User: The target is a diguanylate cyclase from the PVC group of bacteria.

Target sequence: MKKPRLLILTANRANRTLLEDCLTHDHEVVTAAGDDILDISFDLAILDAPTLADLKKHVEERRKSEHPGFLPFLVFLPRAHAKSASRFLGKIIDDVILTPIEPTELKARVNNLLRLRTLSLELKDRLEELHKISVTDDVSGFHNTRFLHLFLDELLAQPKAIVSLVFTDMDKFKAVVDTHGHLLGAQVLREAAETFNRHLGPEDRIVRYGGDEYVIVLPGQGKAEALEKIETLRKGLESDTFLRKEKINLQITASIGLATYPDDAKDKRELLAAADQCLFRSKAAGKNRVTVYKADGQ

Starting minibinder: SNEEFVFYLQQYLKILEDNPDMDDDDLDFLLQFVGAIFGGGDEEEGERYFERLASMSREEIKEAIREELRRR

Predicted starting complex, target first:
């Protein structure tokens, strides 16, 4: 396990030497120029009062950049200034040591702050893992419905946004599950998603919306461009053979609905509804087809 | 100690000399430390000195620090 990294920034050489002598056994002491606190890696900074006064904005900026992680700053002050320190504690600094420095107190306060640092980094990592879980589908490994809504909100907030939205439904998928069971049904969904993904560009997103439904988001693509891409995708799915390793050699098709923002909808809710309506029309018209939204009977 | 306060005042003076464009928030932050030294650790005196220093021009502040250094 790596030793914690301590940044010691003090104007007084004697105090720097004292801090290093007390702390270097259990910690890696790093040295730097004052403004380097924006760039270098450390787990705790120890400053004297003049250095804090000089670097106030750098300290504030570095603390903000670590959020939600906690990066502790410890300041040592003359004992006569203890009451003055109360104004800064909890705002720009996290603890204070009064001079003359007592080594047992120094080590105790350093270790307590480093423990809080470690806990904050563990919490940050767990939040990132929960976010990943909340936006990915557990069957296909593609994005889930939560991602779809967040991504659409982001895209539609851009000025002059153009977004095509595609609802897909695997034709007769219940029969696949009834005949081959749930495990092979899940495999068909994974294989279909791979087929969809081969026809999508790097900024396009495919989302598993439900059991056998996928939503495809086509940023910056108008109705005509989106239709051409989605027809190619539909034909690719139709021509693919599924469960080849299992020697079942299954064919499956999809019914597809397409709508485009801003042409067909004023907001996310209307865009989703328009594409879903088109999907229903594709199913009603005999499946294995794309229906494009036409607001004025076109 | 007096030696420690002399060192700190020298550092605060250097910061003021090196940063003529320091904004008012940063200046007020520094002046709280300076005022505390002028007040000898007494909270009420430190606040009174801070208010005096904050009303001064930057050149007046630097001269006040130089005078305090000469006294010590």
């Amino acid at each position: 396990m790596k030793k914690p990294r301590l940044l010691i920034l003090t104007a007084n050489r004697a105090n720097r030497t004292l801090l290093e002598d007390c702390l270097t056994h259990d910690h890696e002491v790093v040295t730097a120029a004052g403004d380097d606190i924006l760039d270098i890696s450390f787990d705790l900074a120890i400053l004297d009062a003049p250095t804090l006064a000089d670097l106030k904005k750098h300290v504030e900026e570095r603390r903000k950049s670590e959020h939600p992680g906690f990066l502790p700053f410890l300041v040592f002050l003359p004992r006569a200034h203890a009451k003055s320190a109360s104004r800064f504690l909890g705002k720009i600094i996290d603890d204070v040591i009064l001079t003359p420095i007592e080594p047992t107190e120094l080590k105790a306060r350093v270790n307590n702050l480093l423990r809080l640092r470690t806990l904050s980094l563990e919490l940050k990592d767990r939040l990132e893992e929960l976010h990943k879980i909340s936006v990915t589908d557990d069957v296909s490994g593609f994005h889930n419905t939560r991602f779809l809504h967040l991504f659409l909100d982001e895209l539609l907030a851009q000025p002059k946004a153009i977004v095509s939205l595609v609802f897909t439904d695997m034709d007769k998928f219940k029969a696949v599950v009834d005949t081959h069971g749930h495990l092979l049904g899940a495999q068909v969904l994974r294989e279909a998603a791979e087929t969809f993904n081969r026809h999508l560009g790097p900024e396009d997103r495919i989302v598993r919306y439900g059991g056998d439904e996928y939503v495809i988001v086509l940023p910056g693509q108008g109705k005509a461009e989106a239709l051409e891409k989605i027809e190619t995708l539909r034909k690719g799915l139709e021509s693919d053979t599924f469960l080849r390793k299992e020697k079942i050699n299954l064919q499956i098709t999809a019914s597809i609905g397409l709508a485009t923002y801003p042409d067909d909808a004023k907001d996310k809710r209307e865009l989703l509804a328009a594409a879903d309506q088109c999907l229903f029309r594709s199913k009603a018209a005999g499946k294995n087809r794309v229906t494009v939204y036409k607001a004025d009977g076109q | 100690s007096n030696e420690e306060f002399v060192f700190y005042l020298q550092q605060y003076l250097k910061i003021l000399e090196d940063n003529p464009d320091m904004d008012d928030d940063d200046l007020d932050f520094l002046l709280q430390f300076v005022g505390a030294i002028f007040g000898g650790g007494d909270e009420e005196e430190g606040e009174r000195y801070f208010e005096r220093l904050a009303s001064m021009s930057r050149e007046e502040i630097k001269e006040a620090i130089r005078e305090e250094l000469r006294r010590r």

All structures and binding effects here are model predictions, not measurements.

Does the binder's E68R variant bind less or more avidly than the starting design?

Advisor: About equally, by prediction. Neither side chain makes steady target contact from helix 4. Elsewhere, binder F5 loses target P78 and binder D26 loses its salt bridge to target K56, apparently at little cost. The start remains the working design.

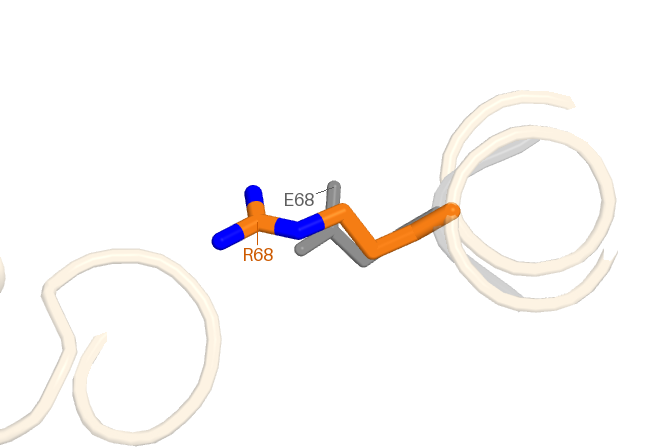
E68R, with no target residue close enough to draw; close-ups show old side chains in gray, new ones in orange and target residues in blue. Here and below, any dashes link polar atoms that lie close in one sampled model; the description keeps to bonds found in a majority of the models.

User: Does D23W improve or worsen binding?

Advisor: It is predicted to worsen it greatly. The binder's loop residue D23 forms a salt bridge with target K57, and with tryptophan no reliable pose emerges. Lost charge pairing or added bulk could be responsible.

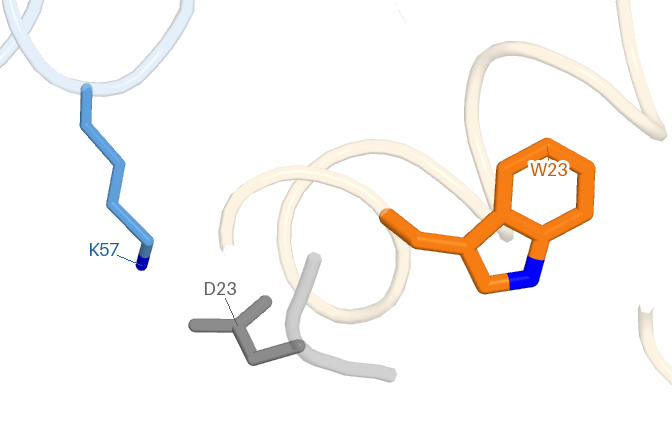
D23W overlaid on the earlier pose, with target K57.

User: Would you keep D26Y or drop it?

Advisor: Drop it; predicted binding suffers. D26, on binder helix 2, pairs with target K56 and K57, while the tyrosine variant cannot be placed confidently. An aromatic ring may fit poorly beside these lysines.

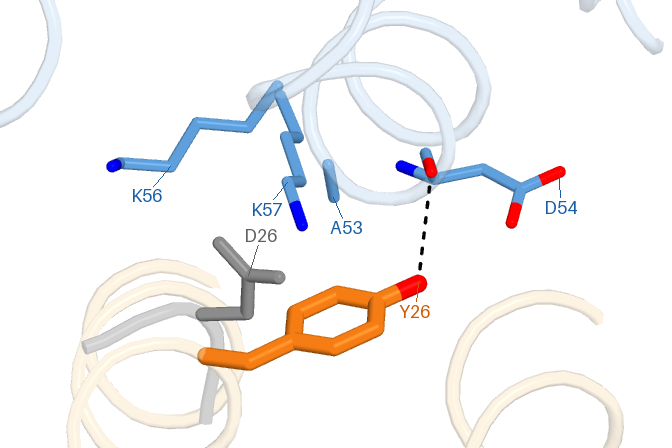
D26Y with target A53, D54, K56 and K57.

User: Does F33Y bind less or more avidly?

Advisor: Far less avidly, in the model. F33, on binder helix 2, rests against target A49 and F88, and tyrosine leaves the pose uncertain. Its extra hydroxyl probably finds neither room nor a partner in this nonpolar patch.

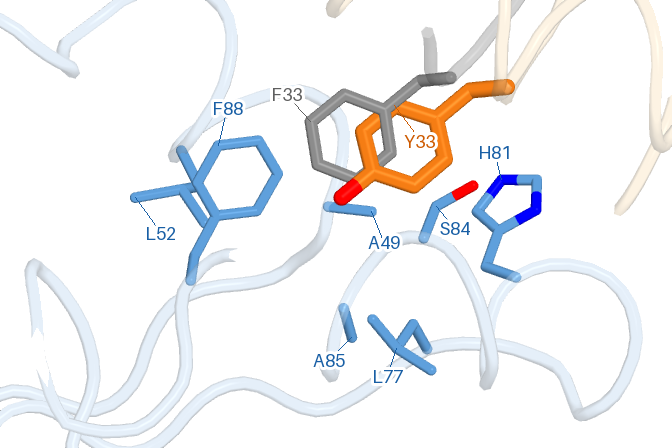
F33Y with target A49, L52, L77, H81, S84, A85 and F88.

User: Does F29V help or hurt?

Advisor: Neither; it looks neutral in the prediction. F29, also on helix 2, covers target L52, A53, K56, F88 and I92. Valine gives up L52 and I92 but retains the rest, so a smaller hydrophobic group seems sufficient. The working design keeps F29.

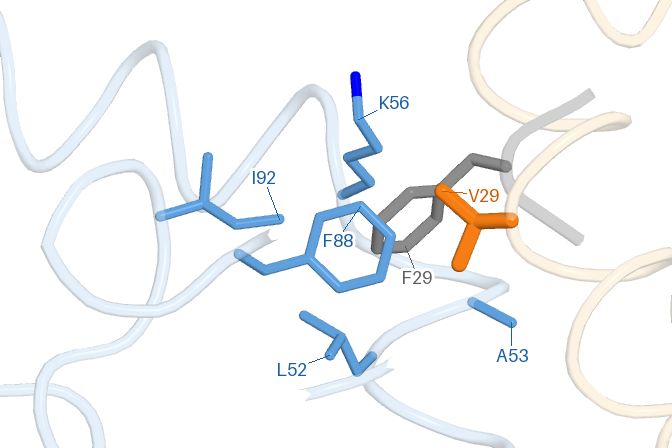
F29V with target L52, A53, K56, F88 and I92.

User: Keep or drop G41A?

Advisor: Either way; computed binding hardly shifts, so G41 stays. This binder loop glycine only grazes target A80, and alanine makes no steady contact. Binder Y12 gains target A53 without evident benefit.

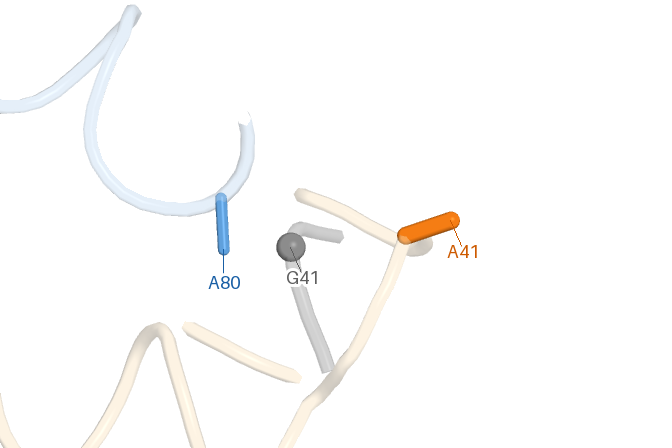
G41A with target A80.

User: Is the I15L variant a weaker or stronger binder?

Advisor: About equal, as modelled. I15, on binder helix 1, lies against target D54, and leucine reaches A53 as well. These similar hydrophobic side chains seem interchangeable, and I15 stays.

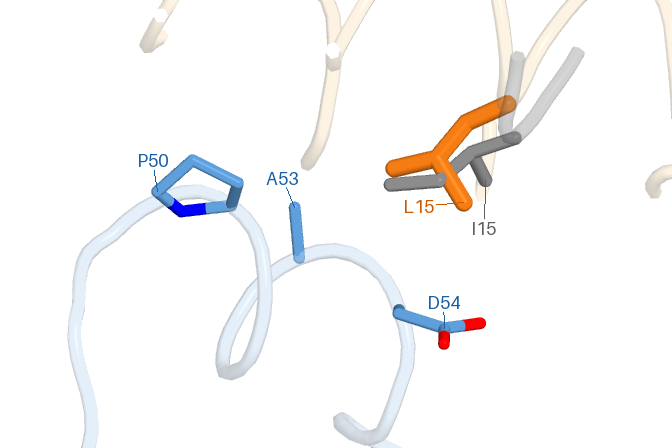
I15L with target P50, A53 and D54.

User: Does F29K improve or worsen binding?

Advisor: It worsens predicted binding sharply, leaving no dependable pose. Lysine would bring a charge to the target's greasy L52, F88 and I92, beside its positive K56. Since valine is tolerated, nonpolar character likely matters more than size here.

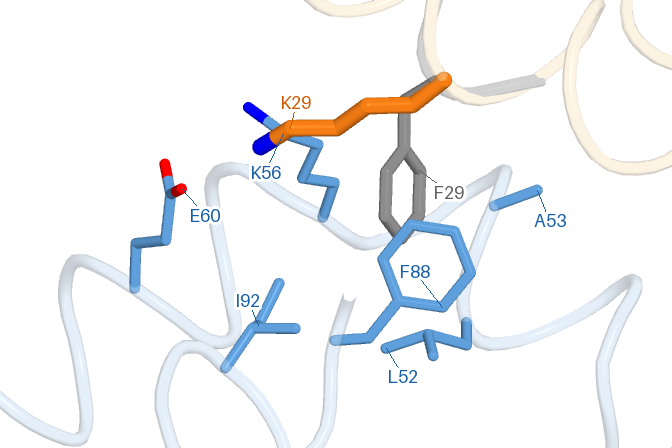
F29K overlaid on the earlier pose, with target L52, A53, K56, E60, F88 and I92.

User: Would you keep D26K?

Advisor: Either way; expected binding is about the same, and D26 stays. The salt bridges to target K56 and K57 give way to one with target D54, plus a hydrogen bond to its backbone. Either charge can find a partner, which suggests that tyrosine's problem is more than the missing acid.

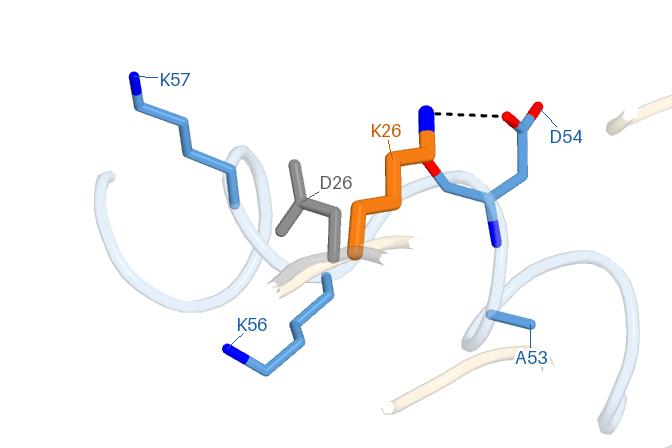
D26K with target A53, D54, K56 and K57.

User: With F7M, I15K and E47D together, is binding weaker or stronger?

Advisor: Far weaker, by prediction. In the working design, F7 sits against target A11 and N12, I15 meets target D54, and E47 on helix 3 pairs with target R87. The variant has no trustworthy pose, and no single change can be blamed.

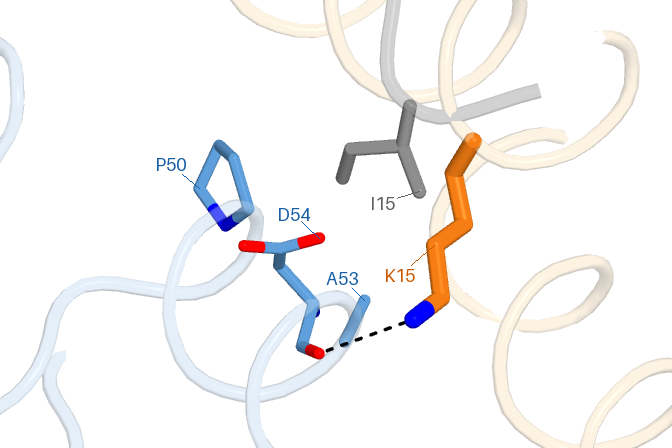
I15K with target P50, A53 and D54.

User: Do E4D, L30F and F33Y together improve or worsen things?

Advisor: They worsen modelled binding greatly, and the pose becomes uncertain. Binder E4 normally touches target P78 and hydrogen-bonds to T99, while binder L30 brushes target A53. F33Y is very damaging alone and could explain this, so the other changes cannot be judged.

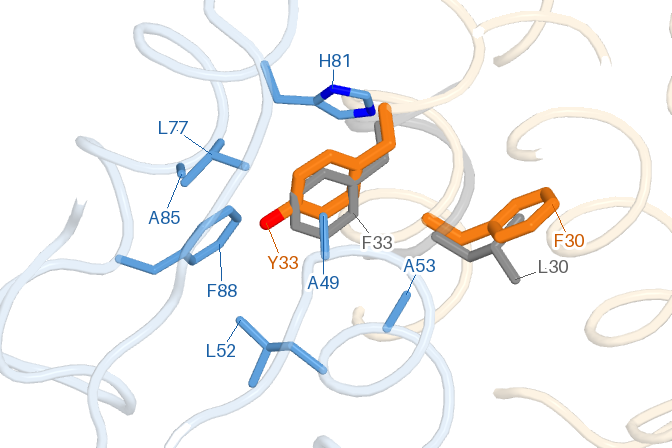
F33Y and L30F with target A49, L52, A53, L77, H81, A85 and F88.

User: Keep or drop the combination E4K, Q11L and E43Q?

Advisor: Drop it; predicted binding suffers badly. It alters binder E4 at target P78 and T99, binder Q11 at target A11 and P50, and binder E43 at target K83. Losing these polar groups may matter, but without a credible pose the cause stays unresolved.

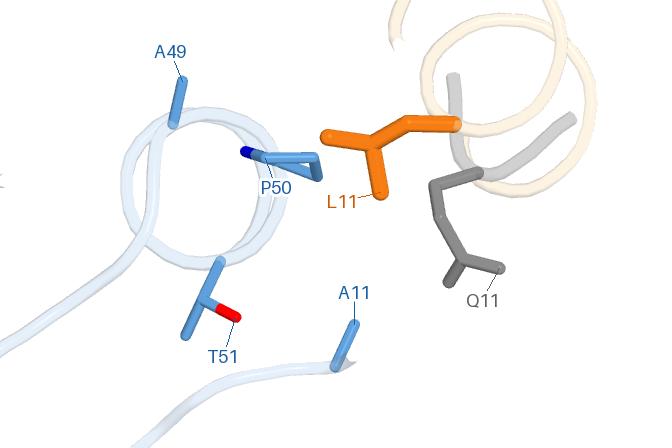
Q11L overlaid on the earlier pose, with target A11, A49, P50 and T51.

User: Does Y8N bind less or more avidly?

Advisor: More avidly, the model predicts, so it becomes the working design. Y8, on binder helix 1, touches target P50 and P78; asparagine retains only P50. Binder E4 now also packs against target T99, and binder Y12 against target A53, though Q11 loses target A11 and D26 its bridge to target K56. Perhaps the smaller side chain lets the helix settle better.

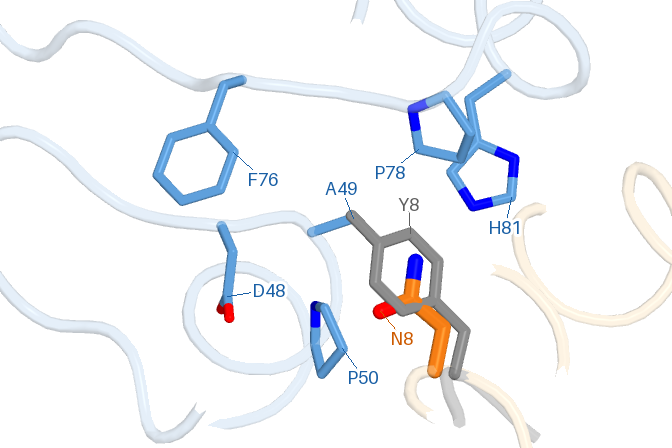
Y8N with target D48, A49, P50, F76, P78 and H81.

User: Does I37H improve or worsen that design?

Advisor: It worsens computed binding, so I37 stays. Both side chains meet target H81 from helix 2. Binder F33 trades target H81 for L52, while binder Y12 and L30 lose target A53. The polar ring may disturb the neighbouring packing.

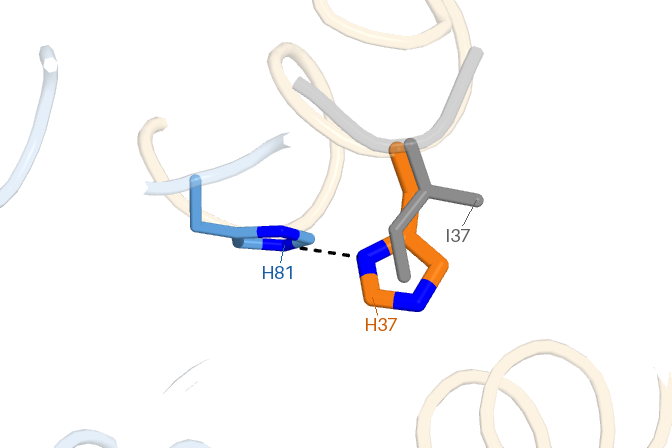
I37H with target H81.

User: Would you keep F5D or drop it?

Advisor: Keep it; predicted binding improves, and it joins Y8N in the working design. F5, on helix 1, lies against target P78 and A80, whereas aspartate hydrogen-bonds to target H81. Binder F33 and A36 lose H81, but Y12 gains target A49 and D26 regains its bridge to target K56. The new polar bond plausibly outweighs the ring's packing.

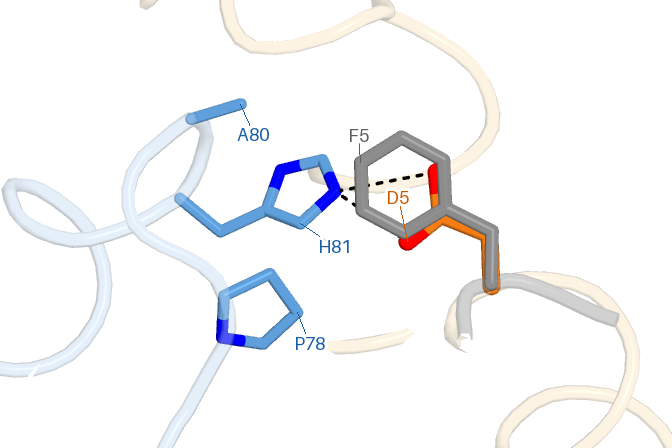
F5D with target P78, A80 and H81.

User: With D18N, D26S and Q32G together, is binding less or more avid?

Advisor: More avid, in the prediction, so all three carry forward. Binder position 18 makes no steady contact before or after. S26 only skims target K56 and K57, giving up the salt bridges. Binder Q32 grazes target R87 and F88, and glycine just R87. These contacts don't explain the gain, and no one change earns the credit.

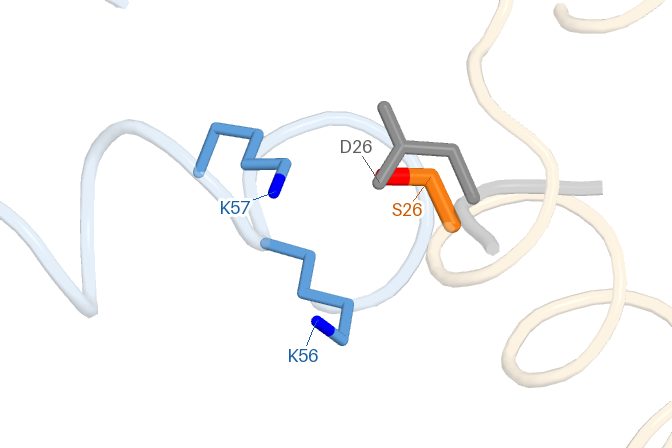
D26S with target K56 and K57.

User: Which design is best overall, and what does this target want?

Advisor: The best carries F5D, Y8N, D18N, D26S and Q32G. It is predicted to bind far better than the start, with a confidently modelled interface.

Final sequence: SNEEDVFNLQQYLKILENNPDMDDDSLDFLLGFVGAIFGGGDEEEGERYFERLASMSREEIKEAIREELRRR

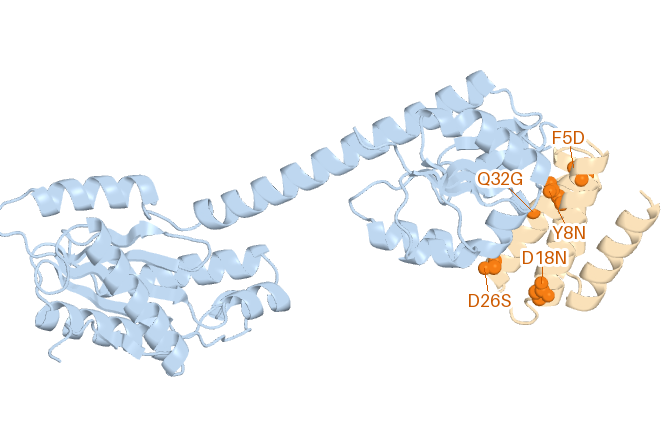
The final complex, with the target pale blue, the binder pale orange and side chains that differ from the start as orange spheres.

The predictions favor a nonpolar face on binder helix 2: F29, L30, F33 and I37 against target A49, L52, A53, L77, H81, F88 and I92. Position 29 accepts valine, but avoid lysine there, tyrosine at 33 and histidine at 37.

On helix 1, they favor small polar residues over aromatic ones at two sites: D5 bonding to target H81, and N8 beside target P50. Position 15 takes isoleucine or leucine. Binder F7 at target A11 and N12, Q11 and Y12 at target P50, and E4 at target T99 also carry the interface, though none is varied alone.

Around the edge, the best design retains salt bridges from binder D23 to target K57 and from binder E47 to target R87. Position 26 accommodates aspartate, lysine or, alongside other changes, serine. The predictions argue against tryptophan at 23 and tyrosine at 26.